Q: What surface of the target, a putative quinol monooxygenase from Sphingomonadaceae, does this nanobody cover?

The target sequence is MPDLQHGSIATLIEFTVDVARLDEFLAYMAEVAPGTRSFAGNLGFWTYADPENPAHVVHHVAWDSLASQLRYMEWRESTGVFDMIRSFIIEGPQLTYWQLTDIY

The starting nanobody, numbered sequentially rather than by an antibody scheme, is QVQLVESGGGVVQPGRSLRLSCAASGSTSGILILGWYRQAPGKQRELVASIERAFGTTNYADSVKGRFTISRDNSKNTMYLQMNSLKPEDTAVYYCYAKAPQLDSGGVLGQYDYWGQGTQVTVSS

This is the structural model for those sequences.
Amino acid sequence: MPDLQHGSIATLIEFTVDVARLDEFLAYMAEVAPGTRSFAGNLGFWTYADPENPAHVVHHVAWDSLASQLRYMEWRESTGVFDMIRSFIIEGPQLTYWQLTDIY
Amino acid sequence: QVQLVESGGGVVQPGRSLRLSCAASGSTSGILILGWYRQAPGKQRELVASIERAFGTTNYADSVKGRFTISRDNSKNTMYLQMNSLKPEDTAVYYCYAKAPQLDSGGVLGQYDYWGQGTQVTVSS
């Protein structure tokens, strides 16, 4: 697997899901997340939850290049996965792009 | 690079409707936000409506809420602005807009704005 390096791309996606559907959301993510991790150019996929509100989450996804991330976005849009994820969300999402500069 | 081409502008009487279209071409897979801005003579360009591509979140200027609707087709390469109950105050050049990430010539990530050429909407008696 290629390693994180200077110039790698990260996306951060912050959102809150409907707490009543949190278990359903997590089950859906367990189904689809392996496809993200196996997609060409993926360097990692980390999920974070707010300790005081487990329905408030951040997804951190790393890519070897912007091009790989963009092909991934096109694929997921064509499969309807983003539409399904949106159906769980009550706040957000906020999607931001970041570029790795230094590794300590 | 993203190219945007608007259509559907014209001259209409108050209270009538128009539908603007925007066709996007080029490197459209990276578009994060699609939207419409407008600029009336002597005023700054202002956001009218936007739609976040991946998750469909919409945003509207207060002055158009309830009258205008942004949408896109299933291909996501064409978006629309349905403008109902038009008022003289809506008279402006309307610009199609897109925001997308791109690397510059030095390999540095940036967020870039893309604009169409504009289409005139005139609402008058």

A: It covers a patch of helices and neighboring strands, where hydrophobic side chains such as the target's Leu66, Phe82 and Tyr97 lie near its charged Glu77 and Arg86. All structures and binding changes here are a model's predictions, not measurements. Each variant is compared with the parent sequence, the best design up to that point.

Q: Consider L103V in CDR3, where the binder's leucine rests against target Leu66. Does it raise, lower, or preserve predicted binding?

A: It preserves it, and the parent sequence stays. Valine still reaches target Leu66, so a smaller hydrophobic side chain seems sufficient.

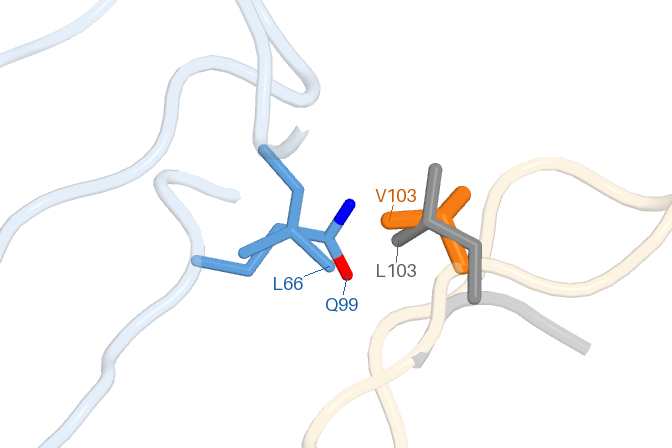
L103V beside target Leu66 and Gln99, with the old side chain gray, the new one orange and target residues blue. Throughout, dashed lines are the polar contacts of just the one model drawn; the description keeps to bonds found in a majority of the models.

Q: Binder Ser29 touches target Glu74, Arg53 forms a salt bridge with target Glu77, and Phe55 lies against target Ile85, Arg86, Ile89 and Pro93. Could S29Q+R53E+F55L cost the binder some grip?

A: Yes, the predicted grip loosens drastically, and the model cannot place the binder reliably. Charge repulsion from target Glu77 and the loss of an aromatic ring are plausible causes, but no substitution can be singled out.

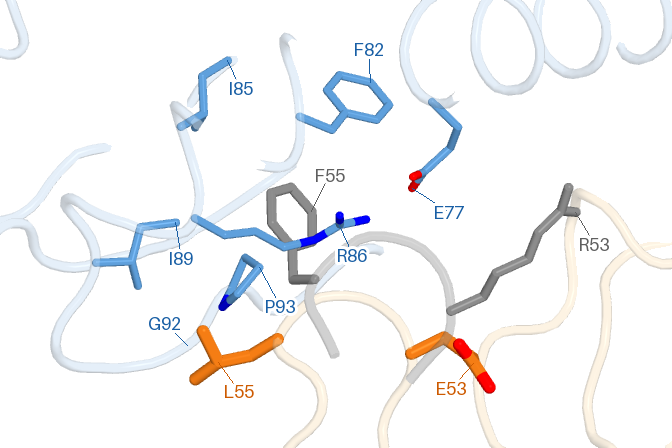
F55L and R53E, with target residues including Glu77, Ile85, Arg86 and Pro93.

Q: Leu109 in CDR3 nestles among target Ile9, Leu66, Tyr97, Trp98 and Gln99, with a backbone hydrogen bond to the last. Does the L109H variant bind more tightly than the parent sequence?

A: No, predicted binding is far weaker, with no dependable pose. A polar ring probably fits poorly in this largely hydrophobic site.

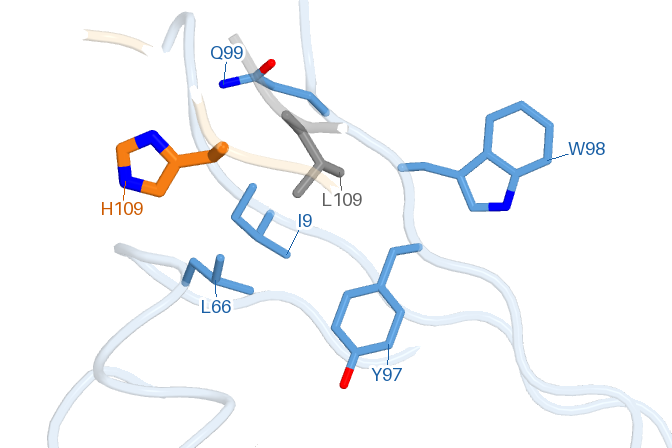
L109H laid onto the parent's pose, among target Ile9, Leu66, Tyr97, Trp98 and Gln99.

Q: Ala54 in CDR2 touches target Phe82 and makes a backbone hydrogen bond to target Arg86. Is binding better after A54H, or not?

A: Better, the model predicts, and this becomes the parent sequence. Histidine gives up that hydrogen bond but reaches target Met73 as well as Phe82, probably filling space that alanine leaves open.

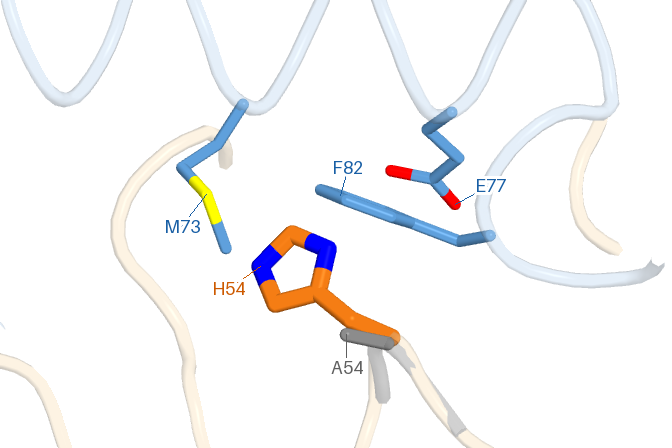
A54H with target Met73, Glu77 and Phe82.

Q: Binder Gly30 grazes target Leu70, Gly56 grazes target Arg86, and Thr57 lies at the edge of target Gly92 and Pro93. What does G30W+G56Y+T57H do to predicted binding?

A: It lowers it. Tryptophan meets target Leu66 and Leu70, tyrosine meets Arg86, and histidine hydrogen-bonds to the Gly92 backbone. However, binder Phe55 loses its backbone hydrogen bond to target Arg86. The added bulk may disturb the loops.

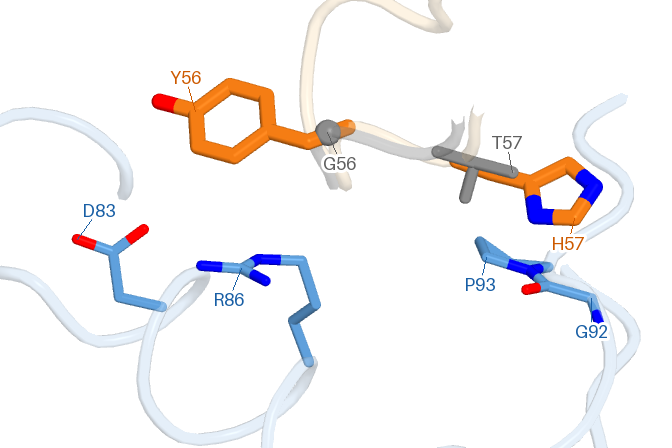
T57H and G56Y with target Asp83, Arg86, Gly92 and Pro93.

Q: Could G30L alone, at that CDR1 glycine skimming target Leu70, weaken the grip?

A: Yes, the modelled grip loosens. Leucine settles against target Leu70 and binder Thr57 gains a hydrogen bond, so the contacts do not explain the loss. The loop may need glycine's flexibility.

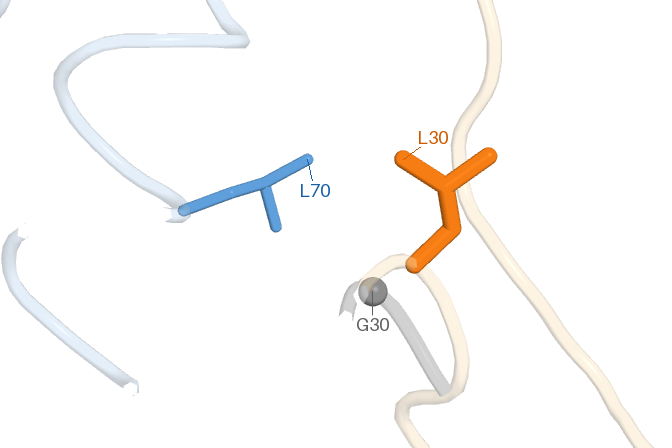
G30L beside target Leu70.

Q: Binder Gly56 only brushes target Arg86. Does the G56E variant bind more tightly?

A: No, predicted binding is essentially unchanged, so glycine stays. Glutamate leans on target Arg86 but forms no salt bridge, despite the opposite charges.

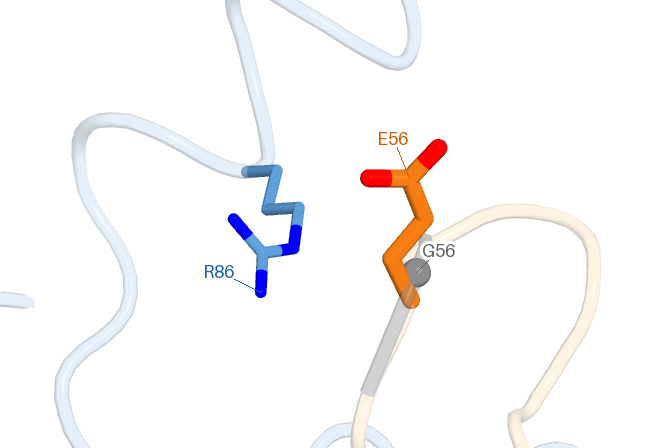
G56E beside target Arg86.

Q: Binder Leu32 contacts target Tyr97, Gln102 grazes target Leu66, and Leu109 occupies its hydrophobic site. Is binding better after L32I+Q102E+L109D?

A: It is predicted to be far worse, and the pose shifts. Isoleucine adds contacts with target Leu66 and Leu70, and glutamate grazes Ala67, but aspartate finds no stable partner. The binder's Arg53 salt bridge also disappears. Given L109H, losing the leucine is a likely contributor, though not isolated here.

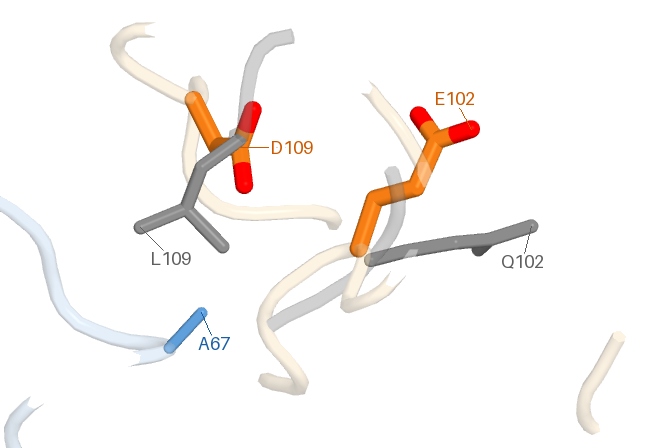
L109D and Q102E near target Ala67, with the old binder laid onto the new pose.

Q: Consider T57S, where the binder's threonine lightly touches target Gly92 and Pro93. Does computed binding rise, fall, or hold?

A: It holds, and the parent sequence is kept. Serine hydrogen-bonds to the backbone of target Gly92, but that apparently adds little at the interface's edge.

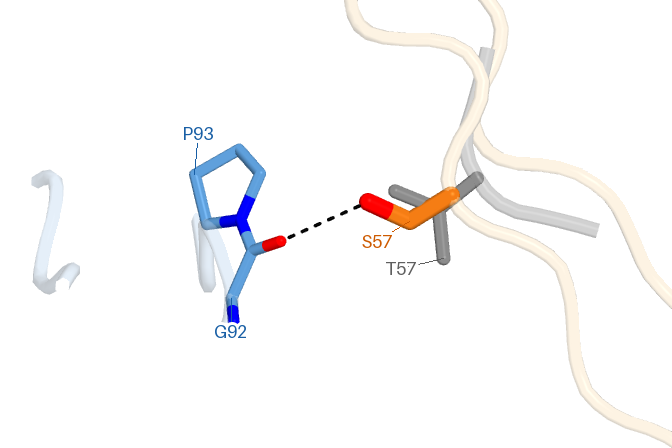
T57S with target Gly92 and Pro93.

Q: Pro101 in CDR3 sits against target Leu66 and Tyr97. Could P101L cost some grip?

A: No, the predicted grip tightens, and the substitution joins A54H in the parent sequence. Leucine keeps both partners, while binder Phe55 gains contact with target Ile85 and Leu95. A more flexible hydrophobic residue may let the whole binder seat better.

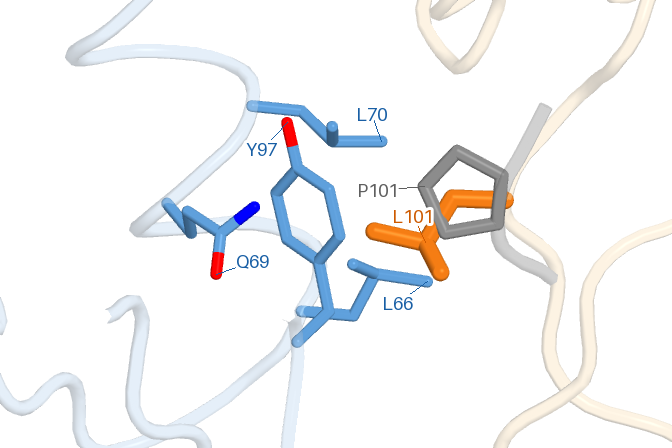
P101L with target Leu66, Gln69, Leu70 and Tyr97.

Q: Gly107 in CDR3 hydrogen-bonds through its backbone to target Gln99. Does the G107N variant bind more tightly?

A: No, modelled binding is much weaker, and the binder's placement becomes uncertain. A side chain may strain the loop in this parent sequence, though no contacts are available to confirm that.

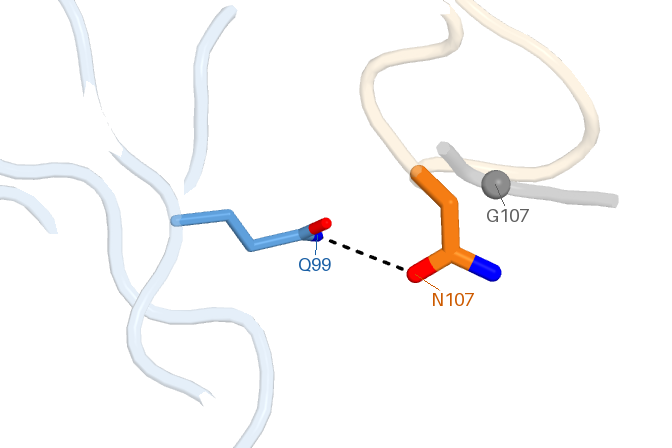
G107N beside target Gln99.

Q: Binder Leu32 rests on target Tyr97, Glu52 grazes target Leu95, and Thr57 brushes target Arg86, Gly92 and Pro93. Is binding better after L32F+E52L+T57S, or not?

A: Better, by prediction, and all three carry forward. Phenylalanine keeps target Tyr97, leucine skims Pro93 and Leu95, and serine skims Arg86 and Pro93. Binder His54 adds contact with target Glu74. Target Glu77 loses its salt bridge with binder Arg53 but gains a hydrogen bond from binder Asn74. Aromatic packing or removing a charge near hydrophobic residues could help, but the credit cannot be divided.

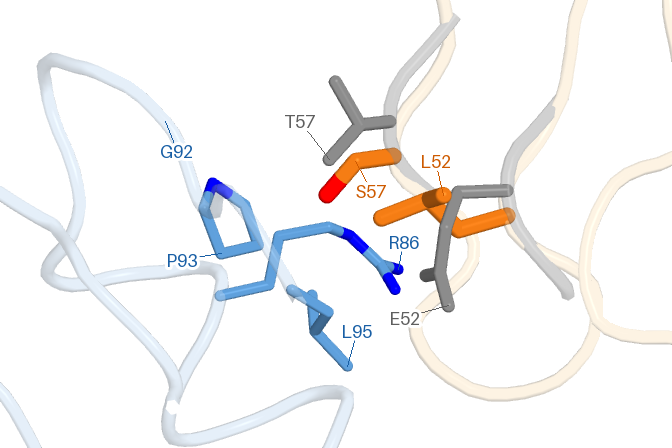
T57S and E52L with target Arg86, Gly92, Pro93 and Leu95.

Q: Binder Ser57 is just within reach of target Arg86 and Pro93. Leu101 contacts target Leu66 and Tyr97, and Leu103 shares that Leu66. Does S57K+L101E+L103N raise, lower, or preserve predicted binding?

A: It lowers it sharply, leaving no trustworthy pose. Two hydrophobic contacts turn polar and a lysine arrives near the target's positive Arg86; any of these could be responsible.

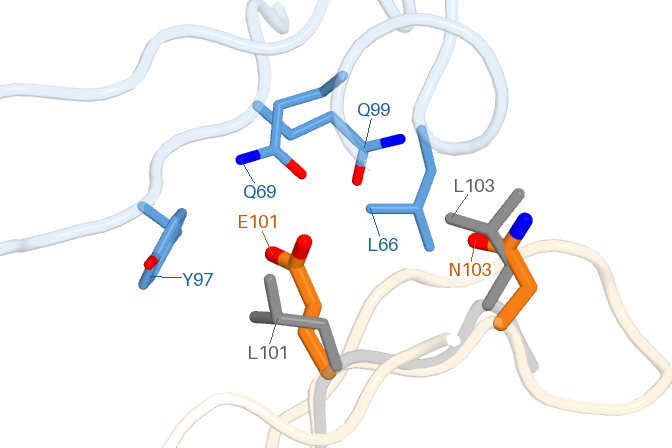
L101E and L103N laid onto the parent's pose, with target Leu66, Gln69, Tyr97 and Gln99.

Q: Binder Leu52 grazes target Pro93 and Leu95, and Val108 grazes target Gln99. His54 touches target Met73, Glu74 and Phe82 and hydrogen-bonds to Glu77. Could L52F+H54L+V108Y loosen the grip?

A: Yes, the predicted loss is large. Phenylalanine presses on target Leu95, leucine reaches Ile13, Met73, Phe82 and Leu95, and tyrosine still only grazes Gln99. Target Glu77 regains its salt bridge with binder Arg53 but loses hydrogen bonds from binder positions 54 and 74. Those bonds may matter more than extra hydrophobic contact, though the substitutions are not separated.

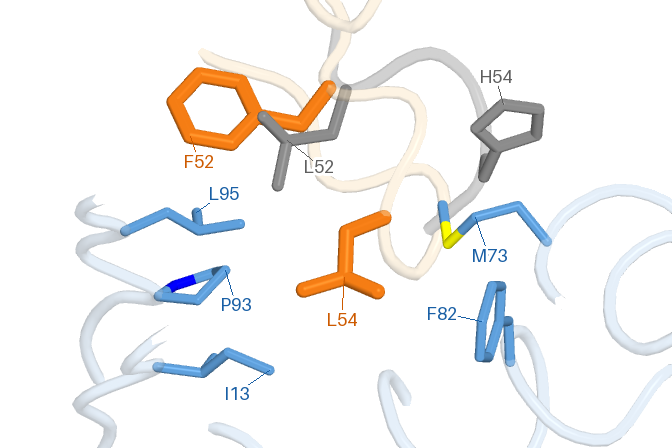
H54L and L52F with target Ile13, Met73, Phe82, Pro93 and Leu95, the old binder laid onto the new pose.

Q: In the current parent sequence, binder Gly107 still makes its backbone hydrogen bond to target Gln99. Does G107N tighten binding here?

A: No, computed binding is essentially unchanged, and glycine stays. Asparagine keeps the backbone bond, so glycine is not strictly required. The earlier loss may reflect the different parent sequence or uncertainty in the prediction.

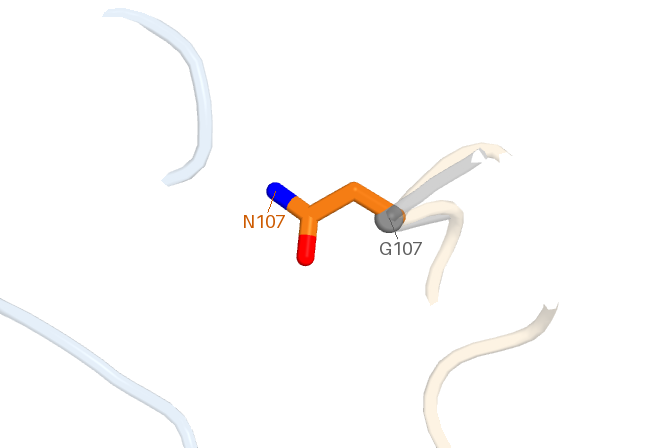
G107N, with no target residue close enough to be drawn.

Q: Thr58 in CDR2 has no lasting contact with the target. Is binding better after T58A?

A: Not better; it is predicted to be unchanged, and threonine stays. Alanine makes no stable contact either, which probably explains the indifference.

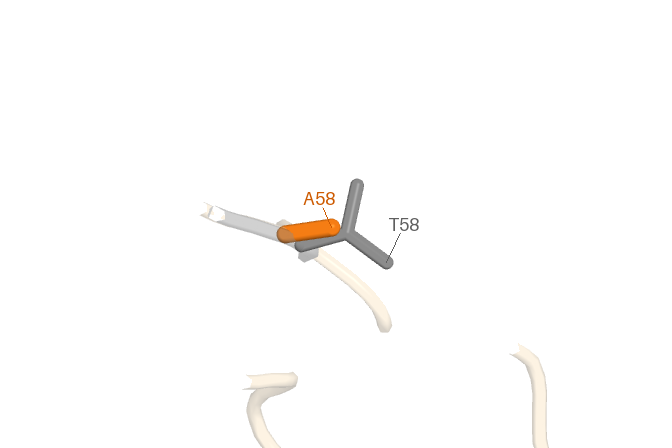
T58A, with no target residue near enough to show.

Q: Which design is best overall?

A: The one carrying L32F+E52L+A54H+T57S+P101L. Its predicted binding is far better than the starting nanobody's, and its interface is modelled with confidence.

Its sequence is QVQLVESGGGVVQPGRSLRLSCAASGSTSGIFILGWYRQAPGKQRELVASILRHFGSTNYADSVKGRFTISRDNSKNTMYLQMNSLKPEDTAVYYCYAKALQLDSGGVLGQYDYWGQGTQVTVSS

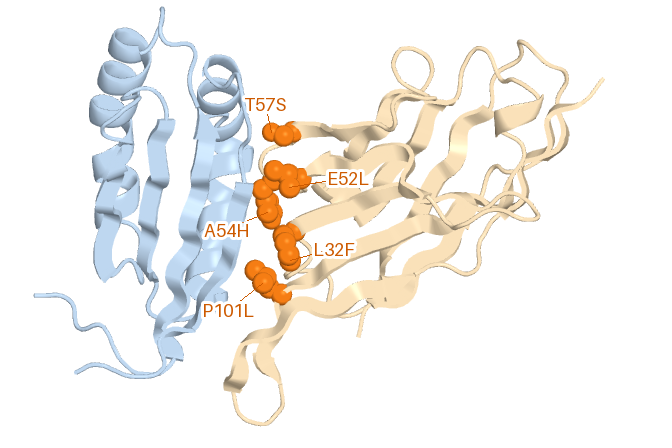
The final complex, with the target pale blue, the binder pale orange and side chains that differ from the start as orange spheres.

Q: What does this target want from a binder?

A: The predictions favor hydrophobic side chains around target Leu66 and Tyr97: leucine at binder positions 101 and 109, leucine or valine at 103, and, in the best design, phenylalanine at 32. The backbones of binder residues 107 and 109 hydrogen-bond to target Gln99.

In CDR2, they favor His54, which combines packing against target Met73 and Phe82 with a hydrogen bond to Glu77. Beside it, binder Phe55 covers target Phe82, Pro93 and Leu95 and makes a backbone bond to Arg86. The binder's framework also engages target Glu77, through a salt bridge from Arg72 and a hydrogen bond from Asn74.

The predictions argue against polar or charged residues at binder position 109 and bulk at 30, and, less certainly, against polar replacements at 101 and 103. Modest changes at 56, 57 and 58 make little difference, and extra contacts alone do not ensure better predicted binding.